# Design review: a minibinder for a Lamiinae lipocalin/cytosolic fatty-acid binding domain protein

The target was a lipocalin/cytosolic fatty-acid binding domain-containing protein from Lamiinae, or possibly one domain of it.

Target sequence: MVQISGKYEPVENVNFYEFLVKMGIPEAKAKVGNERKSAFEVAVDGDKIRFISGINNKTTELVLGKEVEETLPMDIKVKSVAKLDGNVVTIESKKPEENFGGRRILTFTDSGLEMKIIVDKEGVPEAKRVYKRI

Starting minibinder sequence: EEEEEEEEMERKRRELRRLVKRLRKHGNSRKVYVYLFFFALAFSFGLSVDDLEILIAFVEKMLKMMKEEEEEEQ

In silico complex, binder last:
């Protein structure tokens, strides 16, 4: 089975910065984001999965199969449910009062992981962040 | 060198917080909130200085767009 626990460093973003360029942010600035990277750690322990920022050690702990309140960047609070199926972790996040949500789909590979970002709203592009295991 | 990077990170984090607060005051939240939600998911496990610069630029652009929409409606 592919390794899930480990440290991951971003190496590429797909269809992520194209949206920013469309909004008027210079392509050169978007590519600089790929060259300066932040790592995070994934730690799986029983039915718990933790995501630990390498920069400020902020820890997000999710309990597989259970709804957990999560505070995302920009102080966005959501209800999240994480599921692990083989080499794929899916985190479904909802803001019930706003009647929409999204998901992060983490596919773990021999070299790292690929995180797909999907928002349940028409017109928002699907994007992917690619990480290498270090 | 790491201390300089941490200071820069905190400055960028404060600037982002200030900009997001202004964005929320504009009141047209649905479209803007959807985009903020997208980036919140994308950067949920860590924000580099470069990521913060990107987010700051995005929020500034959204503020400009909302300001232009308000002017057109008047």
């Amino acid at each position: 089975m592919v390794q899930i626990s480990g440290k991951y460093e971003p190496v590429e973003n797909v269809n992520f910065y194209e949206f920013l360029v469309k909004m008027g942010i210079p392509e050169a600035k978007a590519k600089v984001g790929n060259e300066r990277k932040s790592a995070f750690e994934v730690a799986v322990d029983g039915d718990k999965i933790r995501f630990i920022s390498g920069i400020n050690n902020k820890t997000t702990e999710l309990v597989l199969g259970k709804e957990v309140e999560e505070t995302l960047p920009m102080d966005i609070k959501v209800k999240s449910v994480a599921k692990l199926d083989g080499n794929v972790v899916t985190i479904e996040s909802k803001k019930p009062e706003e009647n929409f949500g999204g998901r992060r789909i983490l596919t773990f590979t021999d070299s790292g992981l690929e995180m797909k970002i999907i928002v349940d709203k028409e017109g928002v592009p699907e994007a992917k962040r690619v990480y290498k295991r270090i | 060198e790491e201390e300089e990077e941490e200071e820069e990170m905190e400055r960028k984090r404060r600037e982002l917080r200030r900009l997001v607060k202004r964005l929320r005051k504009h009141g047209n939240s649905r479209k803007v909130y959807v985009y903020l939600f997208f980036f919140a998911l994308a950067f949920s496990f860590g924000l580099s200085v470069d990521d913060l610069e990107i987010l700051i630029a995005f929020v500034e652009k959204m503020l400009k767009m909302m300001k232009e929409e308000e002017e057109e409606e008047q």

All structures and binding effects described here were predicted by computation, and none was measured in an experiment.

## 1. Y35F and A57L

The first variant combined Y35F in the binder's second helix with A57L in its third, and predicted binding was essentially unchanged. F35 lay against target F19 and V124 just as the tyrosine had, suggesting that the hydroxyl contributed little. The larger L57 kept target I25 and also reached E27, a charged partner poorly suited to leucine. Neither mutation was kept.

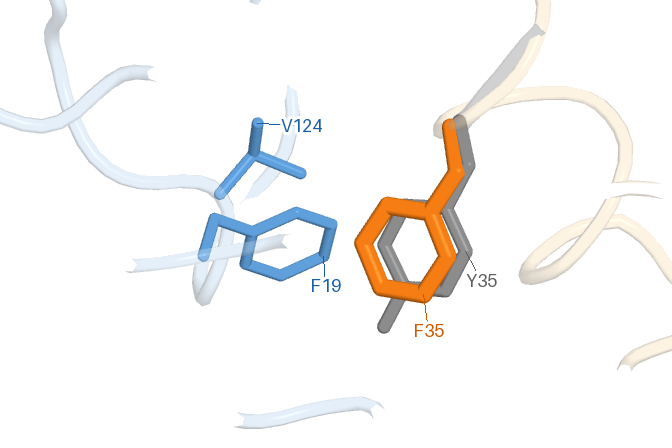
Y35F, with the old side chain in gray, the new one in orange and target F19 and V124 in blue. Throughout, dashed lines are the polar contacts of just the one model drawn; the text counts only contacts that most of the models share.

## 2. L47Y

L47Y, in the loop between the second and third helices, made little difference to predicted binding. Leucine and tyrosine both rested on target P73, so the ring apparently offered no advantage there. The starting design remained the best design so far.

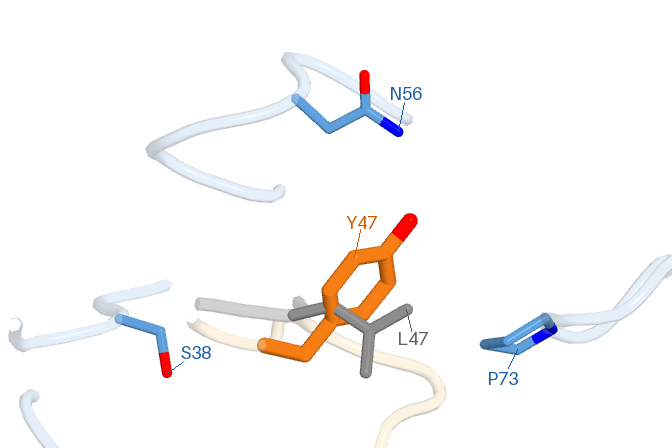
L47Y beside target S38, N56 and P73.

## 3. Y35N

With Y35N alone, predicted binding stayed about the same. The tyrosine had covered target F19 and V124, whereas the small, polar asparagine only grazed F19. Either the ring was dispensable or changes elsewhere, including a salt bridge from binder E53 to target K31, offset its loss. The mutation was not adopted.

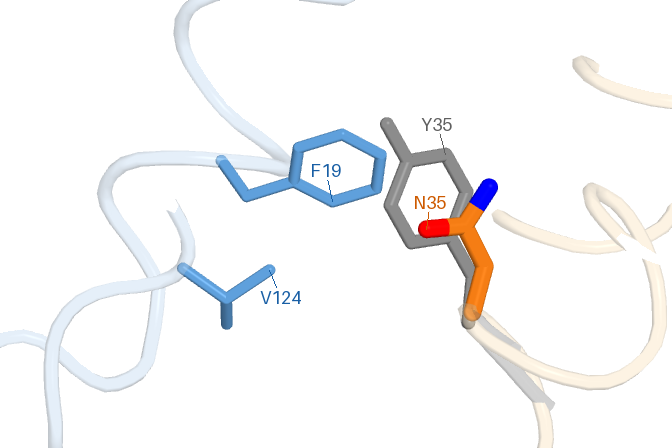
Y35N with target F19 and V124.

## 4. L47E

L47E put a negative charge in the loop and was predicted to be harmless, though no improvement. Glutamate gave up leucine's packing against target P73 and merely brushed it and I55. Together with L47Y, this suggested that little depended on this side chain, and L47 stayed.

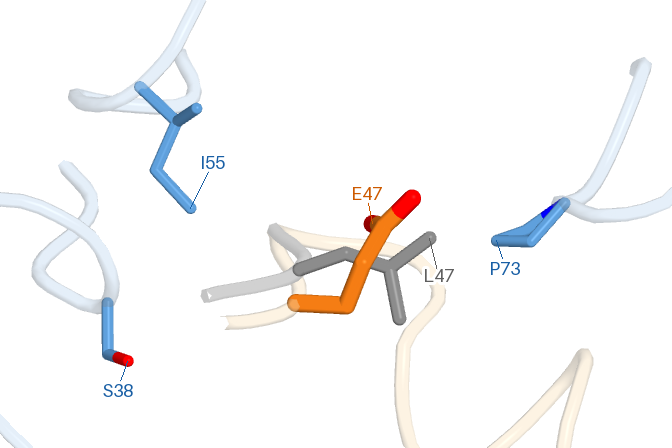
L47E near target S38, I55 and P73.

## 5. F39E and S48Q

Pairing F39E in the second helix with S48Q in the loop made predicted binding far weaker. The variant could not be placed reliably on the target, so its new contacts were unknown. F39 had been nestled against target F16, F19 and L20, while S48 had hardly engaged the surface. The cost of burying a charge in that hydrophobic patch was the likelier cause, although the mutations were not separated. Both were discarded.

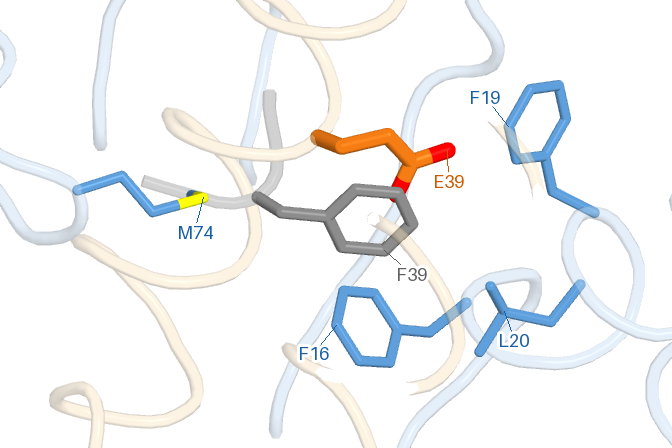
F39E, laid onto the starting design's pose, with target F16, F19, L20 and M74.

## 6. Y33R and V34E

The neighboring second-helix mutations Y33R and V34E improved predicted binding. Y33 had leaned on target I76, K95 and F100; arginine kept F100 and formed a salt bridge with E98. V34 had touched target F100 and K121; glutamate stayed against F100 and paired with the lysine's charge. Binder R30 also settled onto target F100 and no longer sat close to the like charge of K121.

Matching the charges around target F100 plausibly explained the gain, though neither mutation could be credited alone. This variant became the best design so far.

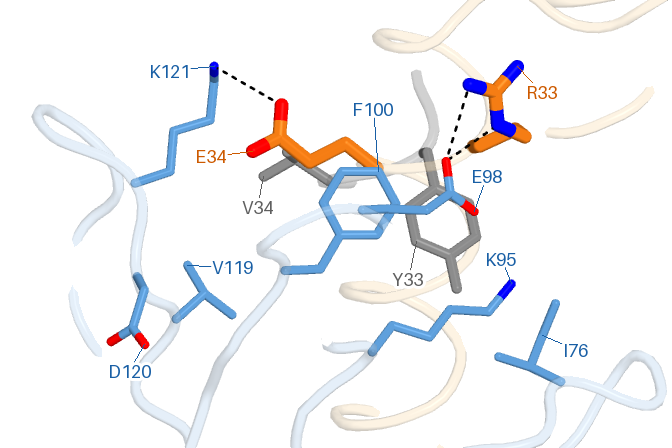
Y33R and V34E among target I76, K95, E98, F100 and K121.

## 7. R30Q, F45S and V49A

R30Q in the second helix, F45S in the loop and V49A in the third helix together left predicted binding roughly unchanged. Q30 still met target F100 but lost arginine's hydrogen bond to the E98 backbone, and A49 touched target R36 as valine had. F45 had filled a site lined by target F40, F51, I91 and M115. Serine retained only F40 but hydrogen-bonded to Y131, hinting that a large ring was not essential here. None of the three was carried forward.

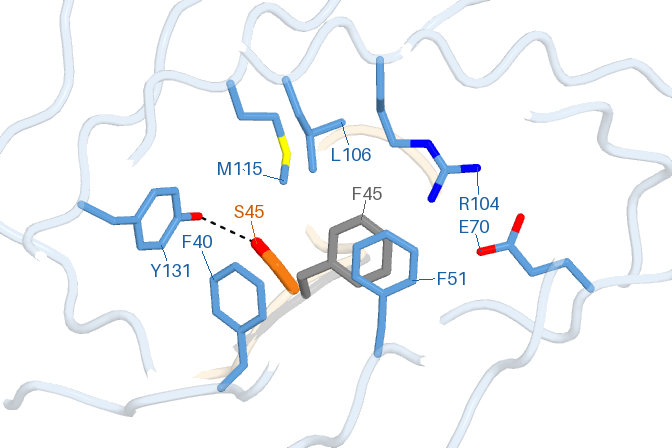
F45S with target F40, F51, M115 and Y131.

## 8. F39L

The single mutation F39L, in the second helix, was predicted to be helpful. Phenylalanine had by now been contacting target L20, M23 and I25. Leucine kept M23 and I25, and the backbone of binder A42 regained a hydrogen bond to target R129. A smaller side chain that was still hydrophobic may have let the helix seat more comfortably. F39L joined Y33R and V34E in the best design so far.

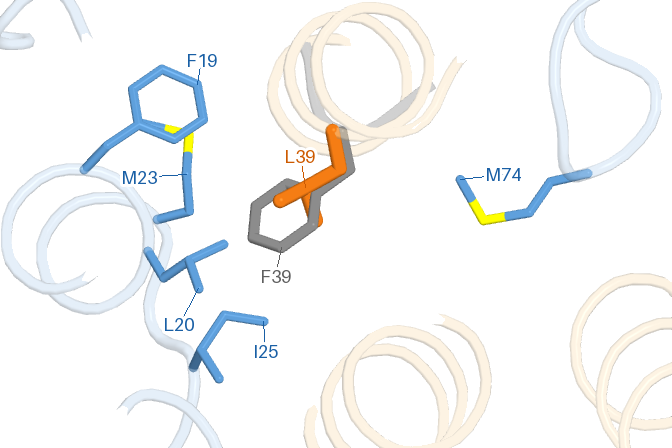
F39L beside target F19, L20, M23, I25 and M74.

## 9. E5R, Y35L and A40R

When E5R in the first helix was combined with Y35L and A40R in the second, predicted binding was sharply reduced. Binder position 5 remained at the fringe, and L35 kept target M23 while losing K121. A40 had fitted against target L72 and I76; arginine extended to P73 and M74 as well and hydrogen-bonded to the P73 backbone.

Despite those additions, a long, charged side chain probably suited this hydrophobic spot badly, and binder L39 lost its contact with target I25. A40R was the leading suspect but was not tested alone. The variant was dropped.

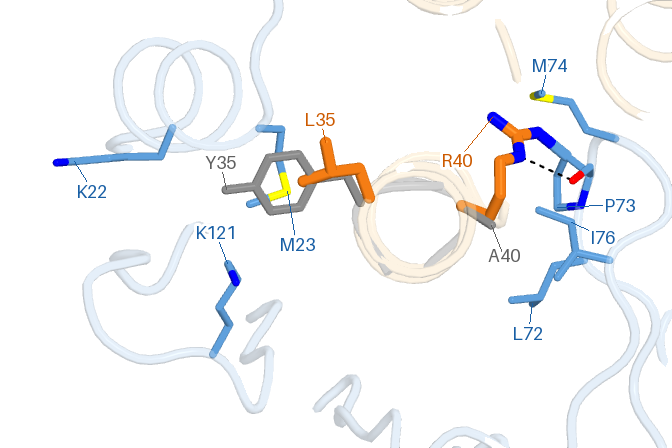
A40R and Y35L with target M23, L72, P73, M74, I76 and K121.

## 10. L39K and G46S

L39K in the second helix and G46S in the loop gave much weaker predicted binding. Lysine held on to target M23 but lost I25, and it brought a charge into nonpolar surroundings. Serine, replacing a glycine that had scarcely reached the target, gained contact with F40 and a hydrogen bond to the S38 backbone. Elsewhere, binder R24 and D50 lost hydrogen bonds to the target backbone. As in variant 5, charge at position 39 seemed the more likely problem, and neither mutation was retained.

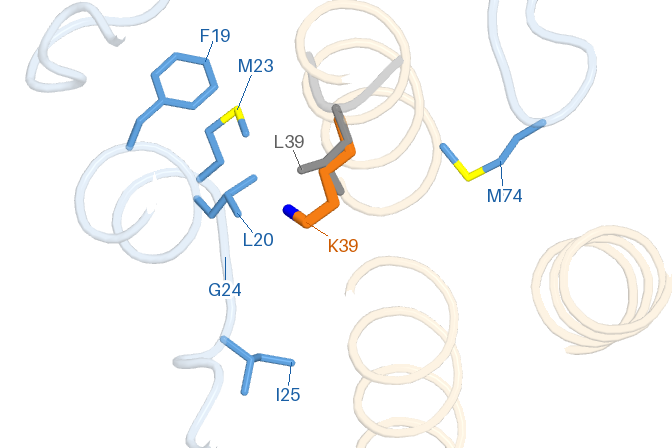
L39K near target F19, L20, M23 and I25.

## 11. Y35E and F58I

Y35E in the second helix, together with F58I in the third, was predicted to be harmful. Position 35 traded target M23 and K121 for I25, while I58 kept target I25 and added L20. The hydrogen bonds from binder R24 to target M74 and from binder A42 to target R129 disappeared. Since neutral asparagine had been tolerated at position 35, a carboxylate against a hydrophobic residue may have been the difficulty, but the loss of the F58 ring could also have mattered. The pair was set aside.

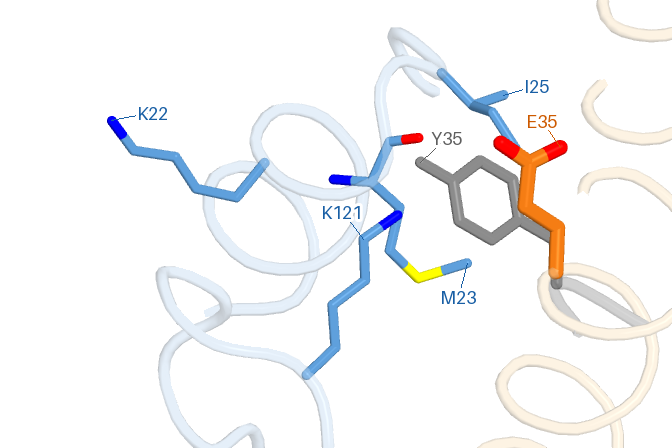
Y35E alongside target K22, M23, I25 and K121.

## 12. F43Y

F43Y added only a hydroxyl at the end of the second helix, and predicted binding was reduced. Phenylalanine had touched target F16, L20 and R129, whereas tyrosine retained just F16. The neighboring binder A42 also lost its backbone hydrogen bond to target R129. The hydroxyl found no partner and probably displaced the ring, so F43 stayed.

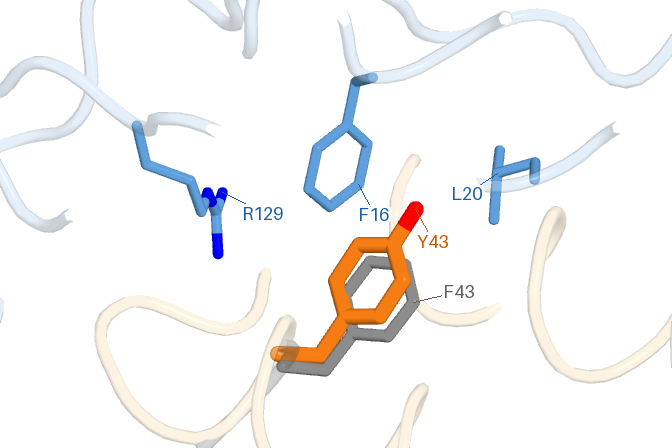
F43Y with target F16, L20 and R129.

## 13. E34R, L39V and G46D

With E34R and L39V in the second helix and G46D in the loop, predicted binding was about level with the best design so far. R34 lost the salt bridge to target K121 but lay along F100 and K121 and hydrogen-bonded to the D120 backbone. V39 kept target M23 and exchanged I25 for M74, consistent with a site that accepted modest hydrophobic side chains. Unlike glycine, D46 hydrogen-bonded to target S38 and S53. Gains and losses may have cancelled, and the variant was not taken forward.

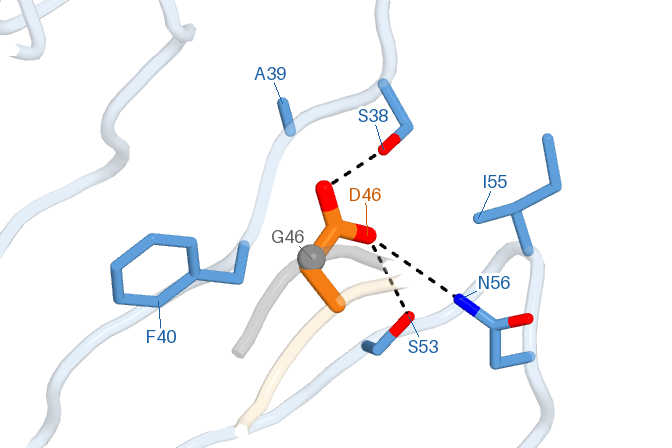
G46D beside target S38, A39, F40 and S53.

## 14. L39K, D50S and D51R

L39K returned with the third-helix mutations D50S and D51R, a combination predicted to be very harmful. D50 had made a salt bridge and a backbone hydrogen bond with target R36, and serine made neither. D51 had paired with target R129, so arginine there turned an attraction into a likely repulsion. K39 lost target I25 and sat against the hydrophobic L20 and M23. Each mutation offered a plausible cause, and all were rejected.

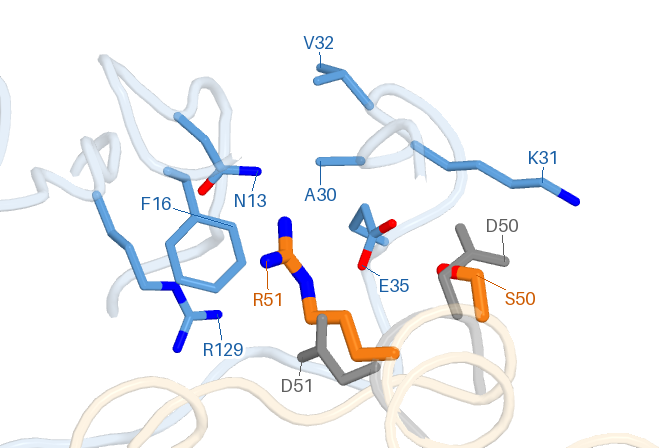
D50S and D51R with target K31, V32, E35 and R129.

## 15. F38E and A42M

F38E and A42M, both in the second helix, weakened predicted binding. F38 had rested against target M23, V119 and K121. Glutamate gained a salt bridge to K121 but lost M23 and lay beside the nonpolar F19 and V119. M42 kept alanine's contacts with target F16 and F19 while losing I117 and the backbone hydrogen bond to R129. Partly buried charge, excess bulk or both may have outweighed the new ion pair. F38 and A42 were retained.

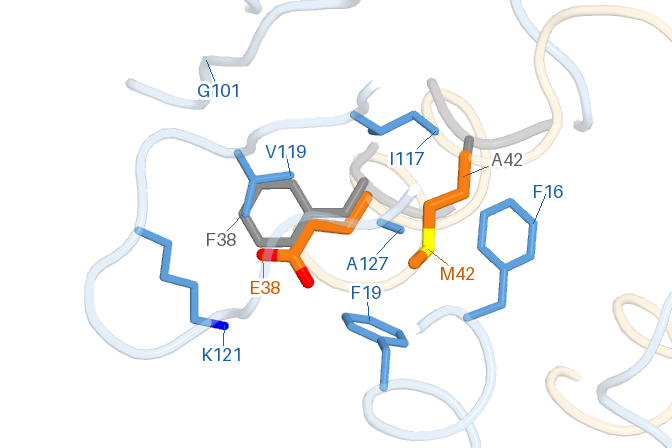
A42M and F38E among target F16, F19, I117, V119 and K121.

## 16. M9F, Y35N and F45P

M9F in the first helix, Y35N in the second and F45P in the loop produced stronger predicted binding. F9 lay on target I55 as methionine had, while nearby binder E6 and E10 picked up target N56. N35 lost target K121 but stayed against M23 and hydrogen-bonded to its backbone. P45 kept target F40, F51 and M115, giving up I91, and binder S44 lost its side-chain hydrogen bond to target R104.

Proline may have stiffened the loop while preserving hydrophobic contact. Y35N alone had made no difference in the starting design, however, and the gain could not be assigned to any one mutation. All three were kept.

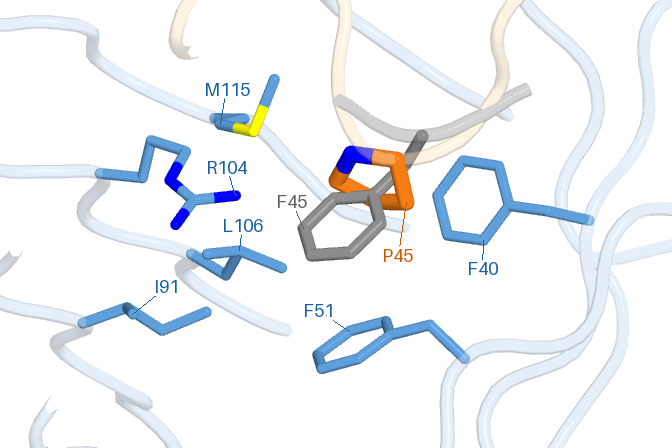
F45P with target F40, F51, I91, R104 and M115.

## The final design

Variant 16 was the best overall. It carried M9F, Y33R, V34E, Y35N, F39L and F45P, and its predicted binding was far stronger than the starting design's, with a confidently modelled interface.

Final sequence: EEEEEEEEFERKRRELRRLVKRLRKHGNSRKVRENLFFLALAFSPGLSVDDLEILIAFVEKMLKMMKEEEEEEQ

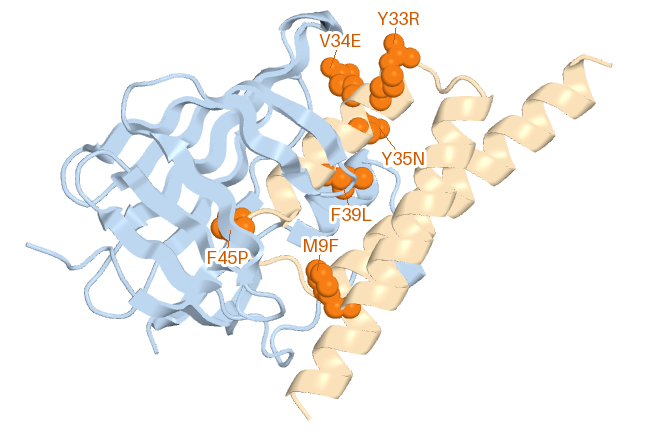
The whole final complex, with the target in pale blue, the binder in pale orange and side chains that differ from the start as orange spheres.

## What this target wants from a binder

The predictions favored a hydrophobic second helix, with binder F37 through F43 carrying the core of the interface. Position 39, facing target M23 and I25, did better with leucine than phenylalanine, and position 43 preferred phenylalanine to tyrosine. Combined mutations also pointed toward keeping F38 and the small A40 and A42.

Around that core, the favored designs matched the target's charges, pairing binder R33 with target E98, E34 with K121, and D51 with R129, although E34 was replaceable in one combination. Neutral asparagine suited binder position 35, proline suited position 45, and position 47 tolerated both an aromatic and an acidic residue.

The predictions argued most consistently against charge at binder position 39. With less certainty, they also disfavored charge at 35, 38 and 40, extra bulk at 40 and 42, and removal of the acidic pair at 50 and 51. A new hydrogen bond or salt bridge did not rescue any variant that put a charge into the hydrophobic core.